Design review of a helical minibinder against ribosomal protein uS10

The target was eukaryotic uS10, a protein of the small ribosomal subunit, with this sequence: MAAAPKDIEKPHVGDSASVHRIRITLTSRNVRSLENVCRDLINGAKNQNLRVKGPVRMPTKTLRITTRKTPCGEGSKTWDRFQMRIHKRIIDLHSPSEIVKKITSINIEPGVEVEVTIAN

The site comprised a helix, the C-terminal strand and the loop between them. The binder, 72 residues long, started as: GDDDEDDDAELAELLTKFIQTNIRRAELLKKIAEDGDGDDNDRRRRAIDRSADRRLRIYDERFDEVERRRAQ

Folding the sequences together gives this model.
Amino acid sequence: MAAAPKDIEKPHVGDSASVHRIRITLTSRNVRSLENVCRDLINGAKNQNLRVKGPVRMPTKTLRITTRKTPCGEGSKTWDRFQMRIHKRIIDLHSPSEIVKKITSINIEPGVEVEVTIAN
Amino acid sequence: GDDDEDDDAELAELLTKFIQTNIRRAELLKKIAEDGDGDDNDRRRRAIDRSADRRLRIYDERFDEVERRRAQ
């Protein structure tokens, strides 16, 4: 009965969950955390036998903030400039929402912002 | 259809909120660990977990409602 176990994998359709094209957009100031979350999400998706594409690296956004060095503003009138880089990655999944909830509840590191969009 | 697009947007918003809630939980728990060993840290962790679980249950119920609407 070696061939019979192949149908153990249930039909990919008909189990009540509809499969969505899910795009996860991840942003962070910490590139290491961002890479870790992306890696964990992709690995979780592969463990669930999902179609996954990515991560796609989007251009890094540089934010510049210019302030006065001293609140009193007297003496030397100097300016501080602060730069922060915002890194962005996109991961595309084909998955039911139930599986995405499972993957993200155990594979999320703080310091990463997430936004989800769905296309069917 | 136009109704499907509204449902897809709602599902996407619910998924975003679900994931953001889990990130918030992890962030708050990390702050407790960084503050060191305090006598009430276990109570603080349980409160954070209860708050997150409450929100996640609301999102799960809403997920189920939207999915049922789509199946009709």

Its first helix ran along target strand residues Val114 to Ile118 and reached Ile108 and Pro110 in the loop. Both binder helices met the target helix around Ser97 and Lys101. All structures and outcomes here came from computation, not from an assay. Each design was compared with the baseline, meaning the best design up to that point.

F18M replaced the binder's Phe18, which rested against target Lys101. The edit decreased predicted affinity and was dropped. Methionine still touched Lys101, and binder Asp64 gained a salt bridge to it, so the contacts did not readily explain the loss. A flat ring may support the lysine's hydrocarbon stem better than a flexible chain does.

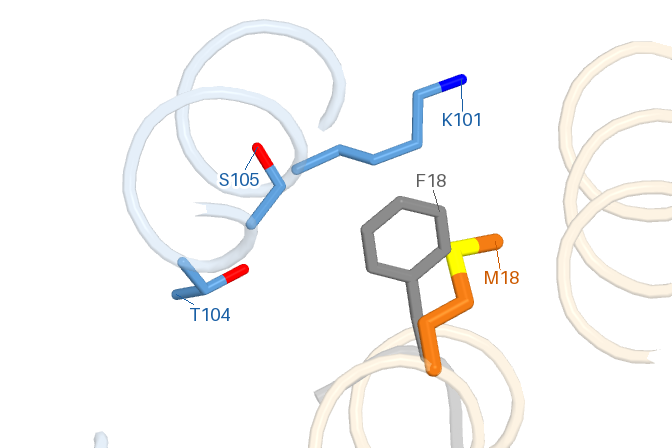
F18M beside target Lys101, Thr104 and Ser105, with the old side chain gray, the new one orange and target residues blue. Dashes in these pictures mark polar contacts in a single prediction; the text follows the consensus of the predictions, so the two can differ.

I23M changed binder Ile23, which sat against target Ile108 and Val114. Built into the baseline, it loosened modelled binding. Methionine kept both partners and reached target Val112 as well, so extra reach alone was not enough. Its flexibility may have cost more than the added contact returned.

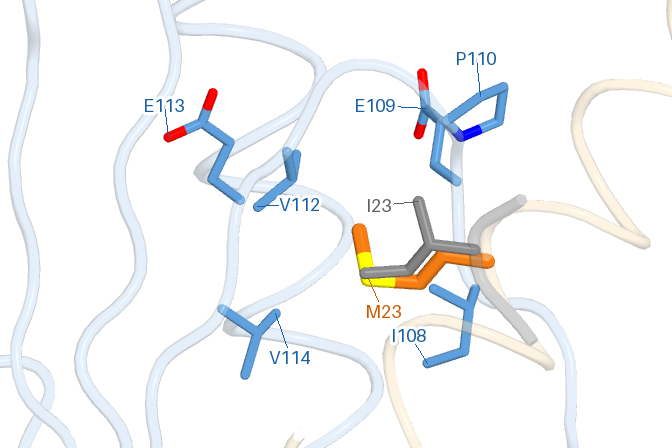
I23M with the target stretch from Ile108 to Val114.

T16Y put tyrosine in place of binder Thr16, which hydrogen-bonded to the backbone of target Val116. With this edit, engagement was predicted to be severely impaired. The binder could no longer be placed reliably. Tyrosine also has a hydroxyl, but probably holds it much too far from the helix to make the same bond.

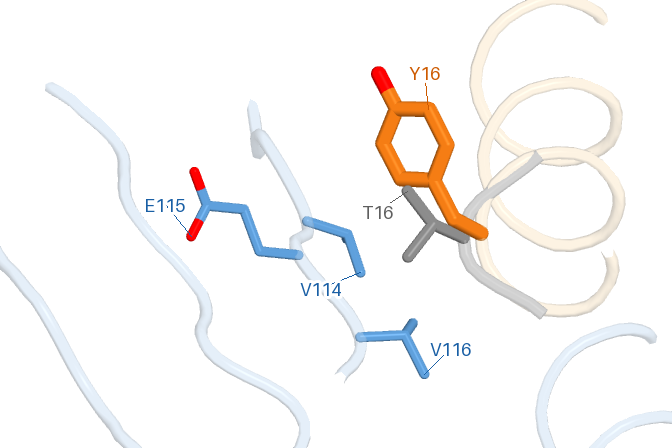
T16Y near target Val114, Glu115 and Val116.

E67S shortened Glu67 on the binder's second helix, which only grazed target Ser18, His20 and Ser97. Against the baseline, this design was computed to be the weaker binder. Serine made no lasting contact with the target, suggesting that glutamate's length or charge was useful even at the rim.

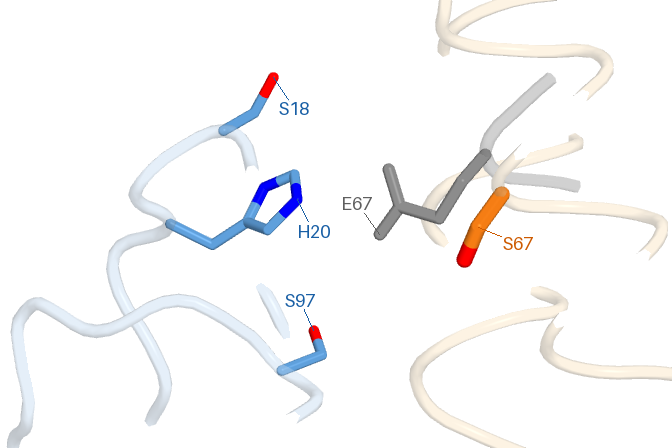
E67S near target Ser18, His20 and Ser97.

D60M removed the charge of binder Asp60, the salt-bridge partner of target Lys101. Predicted binding dropped sharply, and no dependable bound arrangement emerged. Methionine cannot form an ion pair with lysine, so the edit probably cost the second helix an anchor.

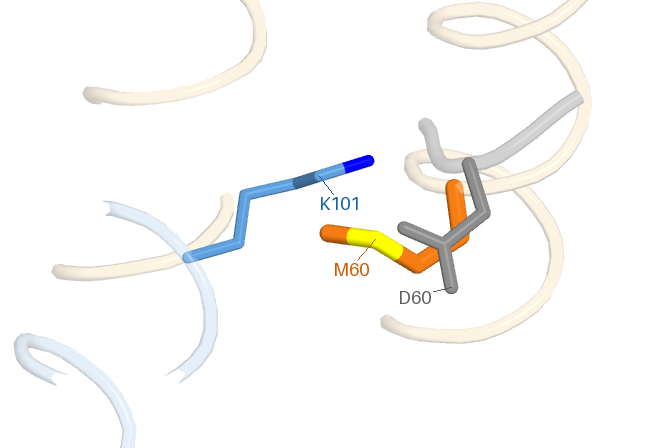
D60M beside target Lys101.

D8N substituted an amide for the acid of binder Asp8, which touched target Ile118 and hydrogen-bonded to Asn120. The design and the baseline were about equivalent in predicted binding, and the edit was not kept. Asparagine stayed against Ile118 without the hydrogen bond, which suggested that the bond contributed little.

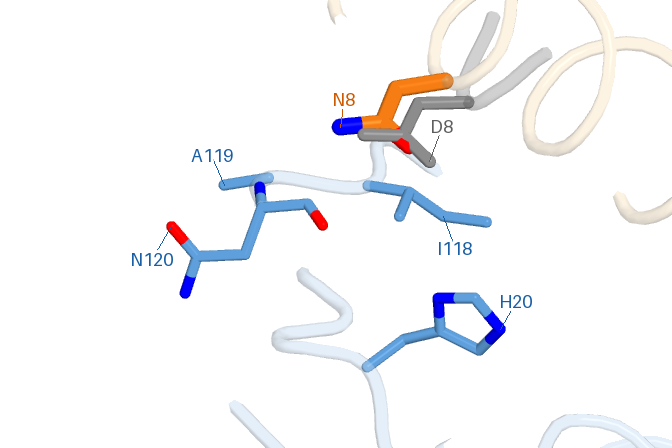
D8N with target His20, Ile118, Ala119 and Asn120.

Q20M replaced binder Gln20, which hydrogen-bonded to the backbone of target Val114. The edit left predicted affinity essentially unaltered and was set aside. Methionine lay against target Glu113 and Val114, while binder Ala12 picked up target Val116. The added packing may have offset the missing bond.

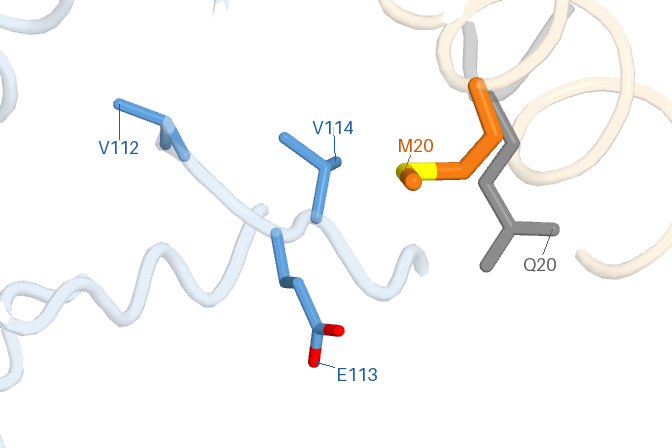
Q20M beside target Val112, Glu113 and Val114.

Q20H+E67L changed that same glutamine together with binder Glu67, at the fringe of target Ser18, His20 and Ser97. Introduced into the baseline, the pair greatly loosened modelled binding, leaving the binder's position uncertain. Histidine may have supplied neither glutamine's bond nor methionine's packing, and leucine may have suited the polar rim poorly. Neither edit was tried alone, so the loss could not be apportioned.

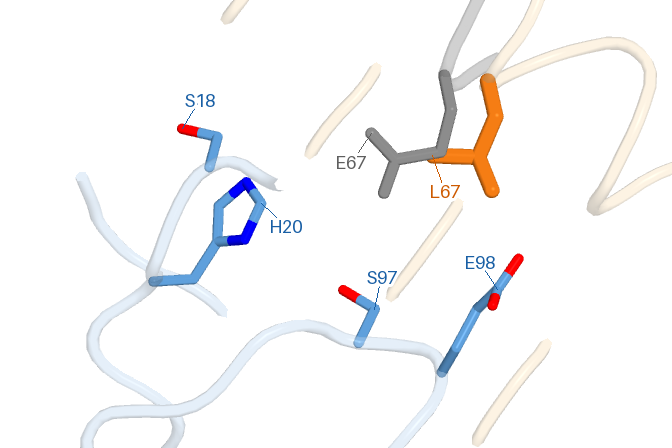
E67L near target Ser18, His20, Ser97 and Glu98.

D64R reversed the charge of binder Asp64, which lay near the similarly negative target Glu98. With this edit, engagement was expected to be preserved, and the baseline stayed as it was. Arginine found no stable partner on the target. Repulsion between the two acids was probably minor, perhaps because solvent screened it.

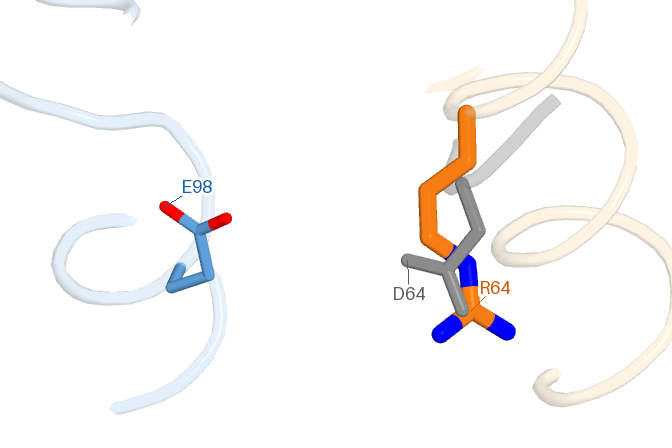
D64R near target Glu98.

T16I exchanged binder Thr16, the hydrogen-bond partner of the target's Val116 backbone, for another beta-branched residue. Compared with the baseline, this was predicted to be a far weaker binder, and it had no trustworthy placement. Isoleucine resembles threonine in shape but is larger and lacks the hydroxyl. Together with T16Y, this pointed to a need for a small hydrogen-bonding side chain against the strand.

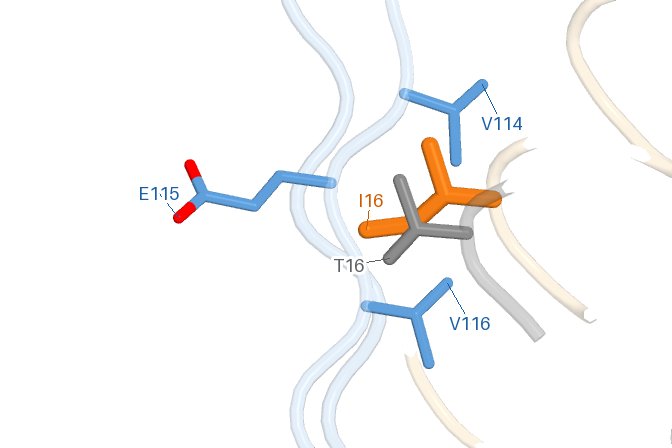
T16I near target Val114, Glu115 and Val116.

D8R placed a long, positive side chain at binder Asp8, which contacted target Ile118 and Asn120. Predicted binding rose, and this design became the baseline. Arginine lay along target Ile118, Ala119 and Asn120. Since neutral asparagine had changed little, the gain plausibly came from added reach or from positive charge near the target's C-terminus. Binder Leu15 also met target Lys101, though it had done so in unimproved designs too.

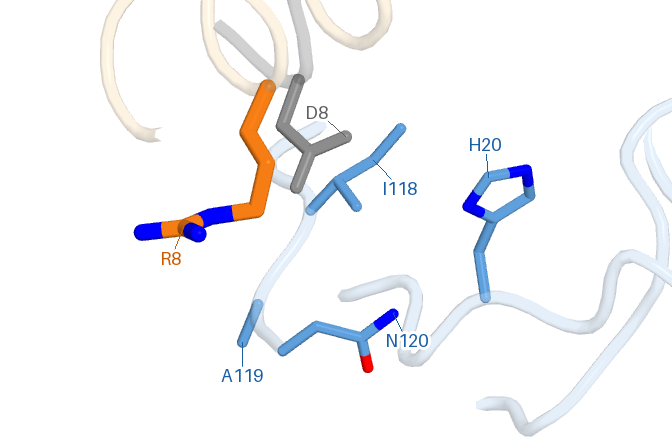
D8R with target His20, Ile118, Ala119 and Asn120.

I19Y enlarged binder Ile19, which nestled against target Thr104 and Val114. Set against the D8R baseline, modelled binding was much weaker. Tyrosine kept both contacts, added target Ile108 and hydrogen-bonded to the backbone of target Asn107. However, binder Asn22 moved from target Ser105 to Ile108, and binder Glu67 traded a bond to target His20 for one to Ser97. The ring may have fitted only by displacing the binder.

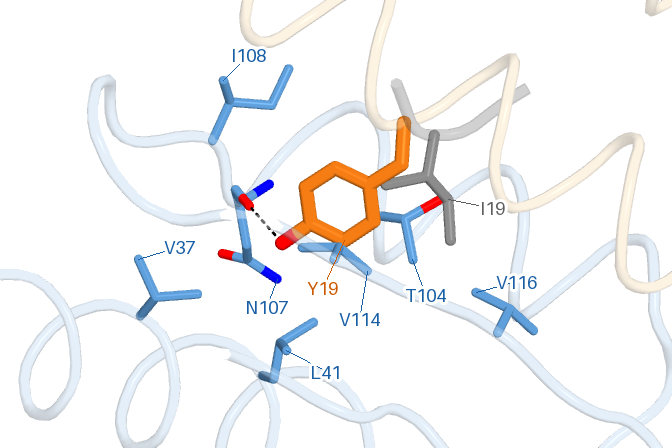
I19Y among target Val37, Leu41, Thr104, Asn107, Ile108, Val114 and Val116.

D60G+E61I changed binder Asp60, paired with target Lys101, and binder Glu61, which had no regular target contact. The edits decreased predicted affinity. Glycine scarcely reached Lys101, and isoleucine stayed off the target. Loss of the salt bridge would fit both this result and D60M, although glycine's weak helix propensity or the second edit could have contributed.

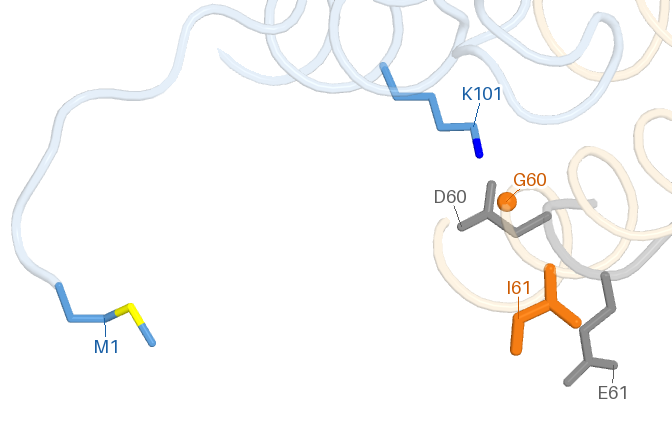
D60G+E61I with target Met1 and Lys101.

L11V+E67S shortened binder Leu11, which brushed target His20 and Ile118, and binder Glu67, which in this baseline hydrogen-bonded to target Ser18 and His20. Together they loosened computed binding considerably. Valine settled against Ile118, but serine lost both bonds, and contacts with target Ser97, Ser105 and Ala119 were lost elsewhere. E67S had been unfavorable alone in the starting design and probably contributed again, while the share of L11V remained unknown.

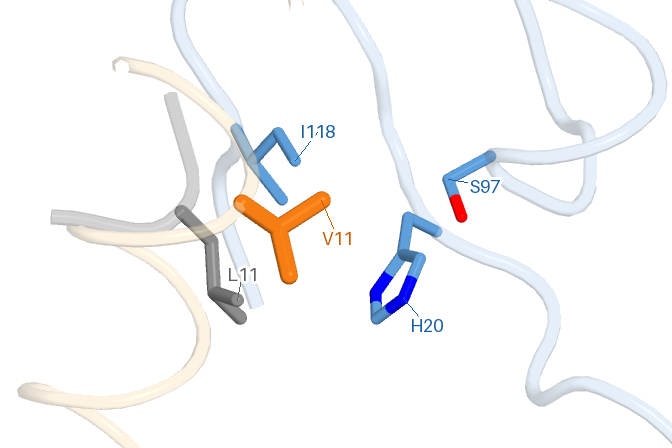
L11V near target His20, Ser97 and Ile118.

I19A+N22M altered binder Ile19, against target Thr104 and Val114, and binder Asn22, against target Ser105. With both edits, engagement was predicted to be badly impaired. Alanine retained only Val114, methionine stayed on Ser105, and binder Gln20 lost its bond to the target backbone. An underfilled hydrophobic center was a plausible cause, but it could not be separated from the effect of N22M.

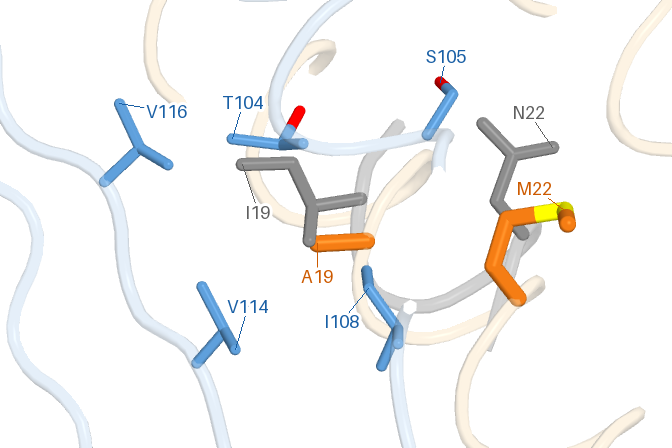
I19A+N22M with target Thr104, Ser105, Ile108, Val114 and Val116.

I23W+F63H replaced binder Ile23, on target Ile108 and Val114, and binder Phe63, on target Ser97. Versus the baseline, this design was predicted to be the stronger binder, and both edits were carried forward with D8R. Tryptophan kept the old partners, extended to target Leu26 and Val112, and hydrogen-bonded to the backbone of target Thr104. Histidine stayed against Ser97 and added a hydrogen bond to it. A rigid indole with an NH donor may have filled the hydrophobic recess as methionine could not, but either edit could have produced the gain.

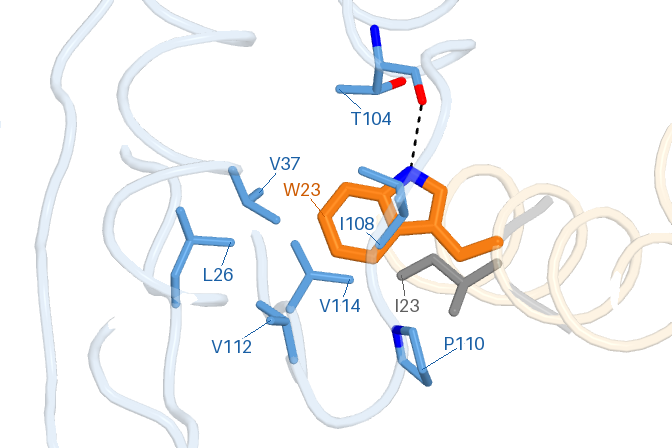
I23W among target Leu26, Val37, Thr104, Ile108, Pro110, Val112 and Val114.

D2P changed Asp2, at the start of the binder's first helix and without any persistent target contact. Modelled binding rose, and the edit joined the baseline. Proline did not engage the target either, so contacts offered no explanation. It is often well tolerated at the beginning of a helix and may have steadied that end.

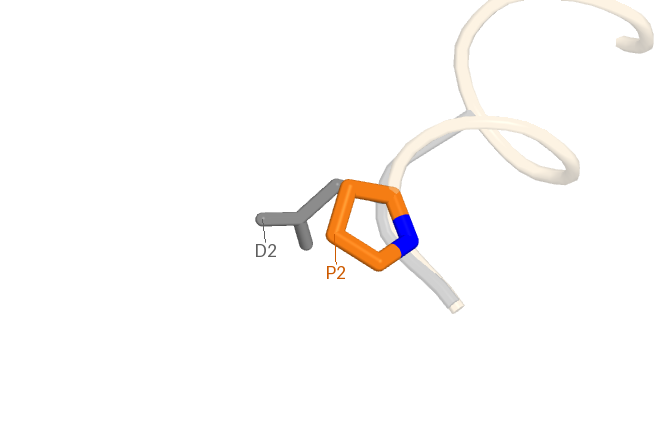
D2P, with no target residue near enough to be drawn.

N22L put a hydrophobic residue at binder Asn22, which by then only skimmed target Ser105. Relative to the baseline, predicted binding was far weaker, and the complex could not be modelled with confidence. So light a contact did not account for the loss. The position may favor a polar side chain, which would also be consistent with the design containing N22M.

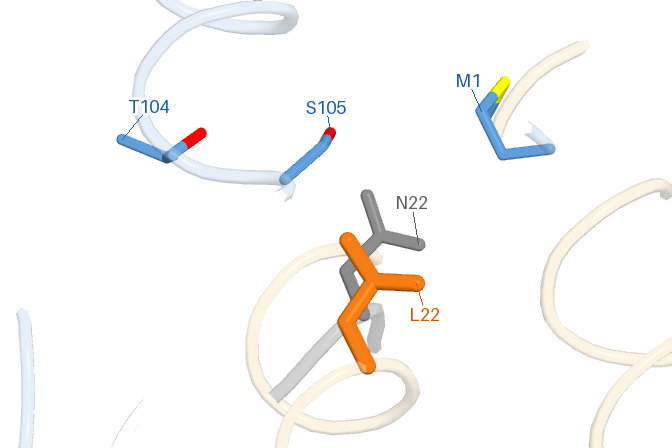
N22L laid onto the earlier design's pose, with target Met1, Thr104 and Ser105.

K30Q+I32V changed binder Lys30, in marginal contact with target Pro110, and binder Ile32, which had no consistent target partner. The pair made no appreciable difference to predicted affinity and was not kept. Glutamine remained at the edge of Pro110 and valine stayed clear of the target, as might be expected of mild edits outside the main interface.

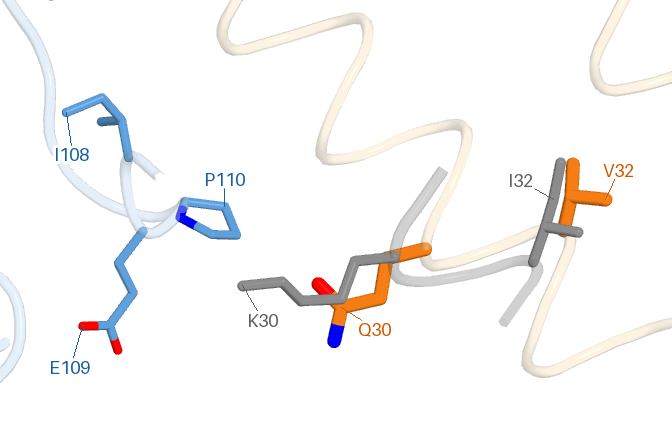
K30Q+I32V near target Ile108, Glu109 and Pro110.

The best design overall was D2P+D8R+I23W+F63H. It had a confidently modelled interface and was predicted to bind far better than the starting design. Its sequence was: GPDDEDDRAELAELLTKFIQTNWRRAELLKKIAEDGDGDDNDRRRRAIDRSADRRLRIYDERHDEVERRRAQ

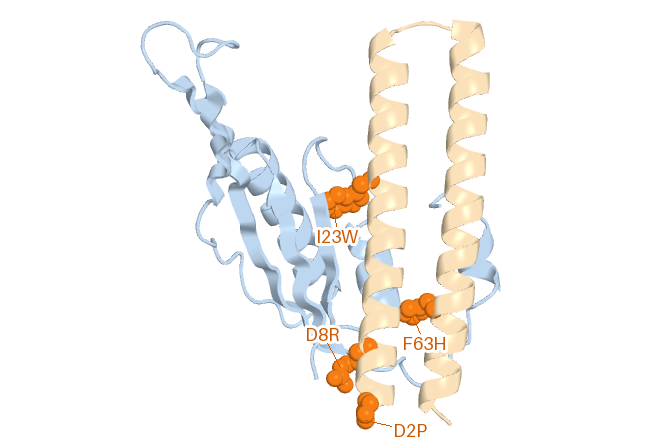
The final complex, with the target pale blue, the binder pale orange and the side chains that differ from the start as orange spheres.

The predictions favored a hydrophobic center on the binder's first helix, flanked by well-placed polar groups. Binder Ala12 and Leu15 lay against the target strand, though neither was varied. At binder position 18, phenylalanine did better than methionine against target Lys101, and position 19 appeared to need a medium-sized branched residue against target Thor104 and Val114. Binder Trp23, favored jointly with His63 on target Ser97, ended up among target Leu26, Val37, Ile108, Val112 and Val114.

The favored polar anchors were binder Thr16 on the backbone of target Val116, binder Asp60 opposite target Lys101, and binder Glu67 near target His20. The binder also did best with arginine at position 8, along the target's C-terminus, and proline at position 2, away from the interface. Q20M, D64R and K30Q+I32V were tolerated without gain. On the binder, the predictions argued against bulky or nonpolar residues at 16, tyrosine at 19, leucine at 22, methionine at 18 or 23, and removal of the acids at 60 and 67.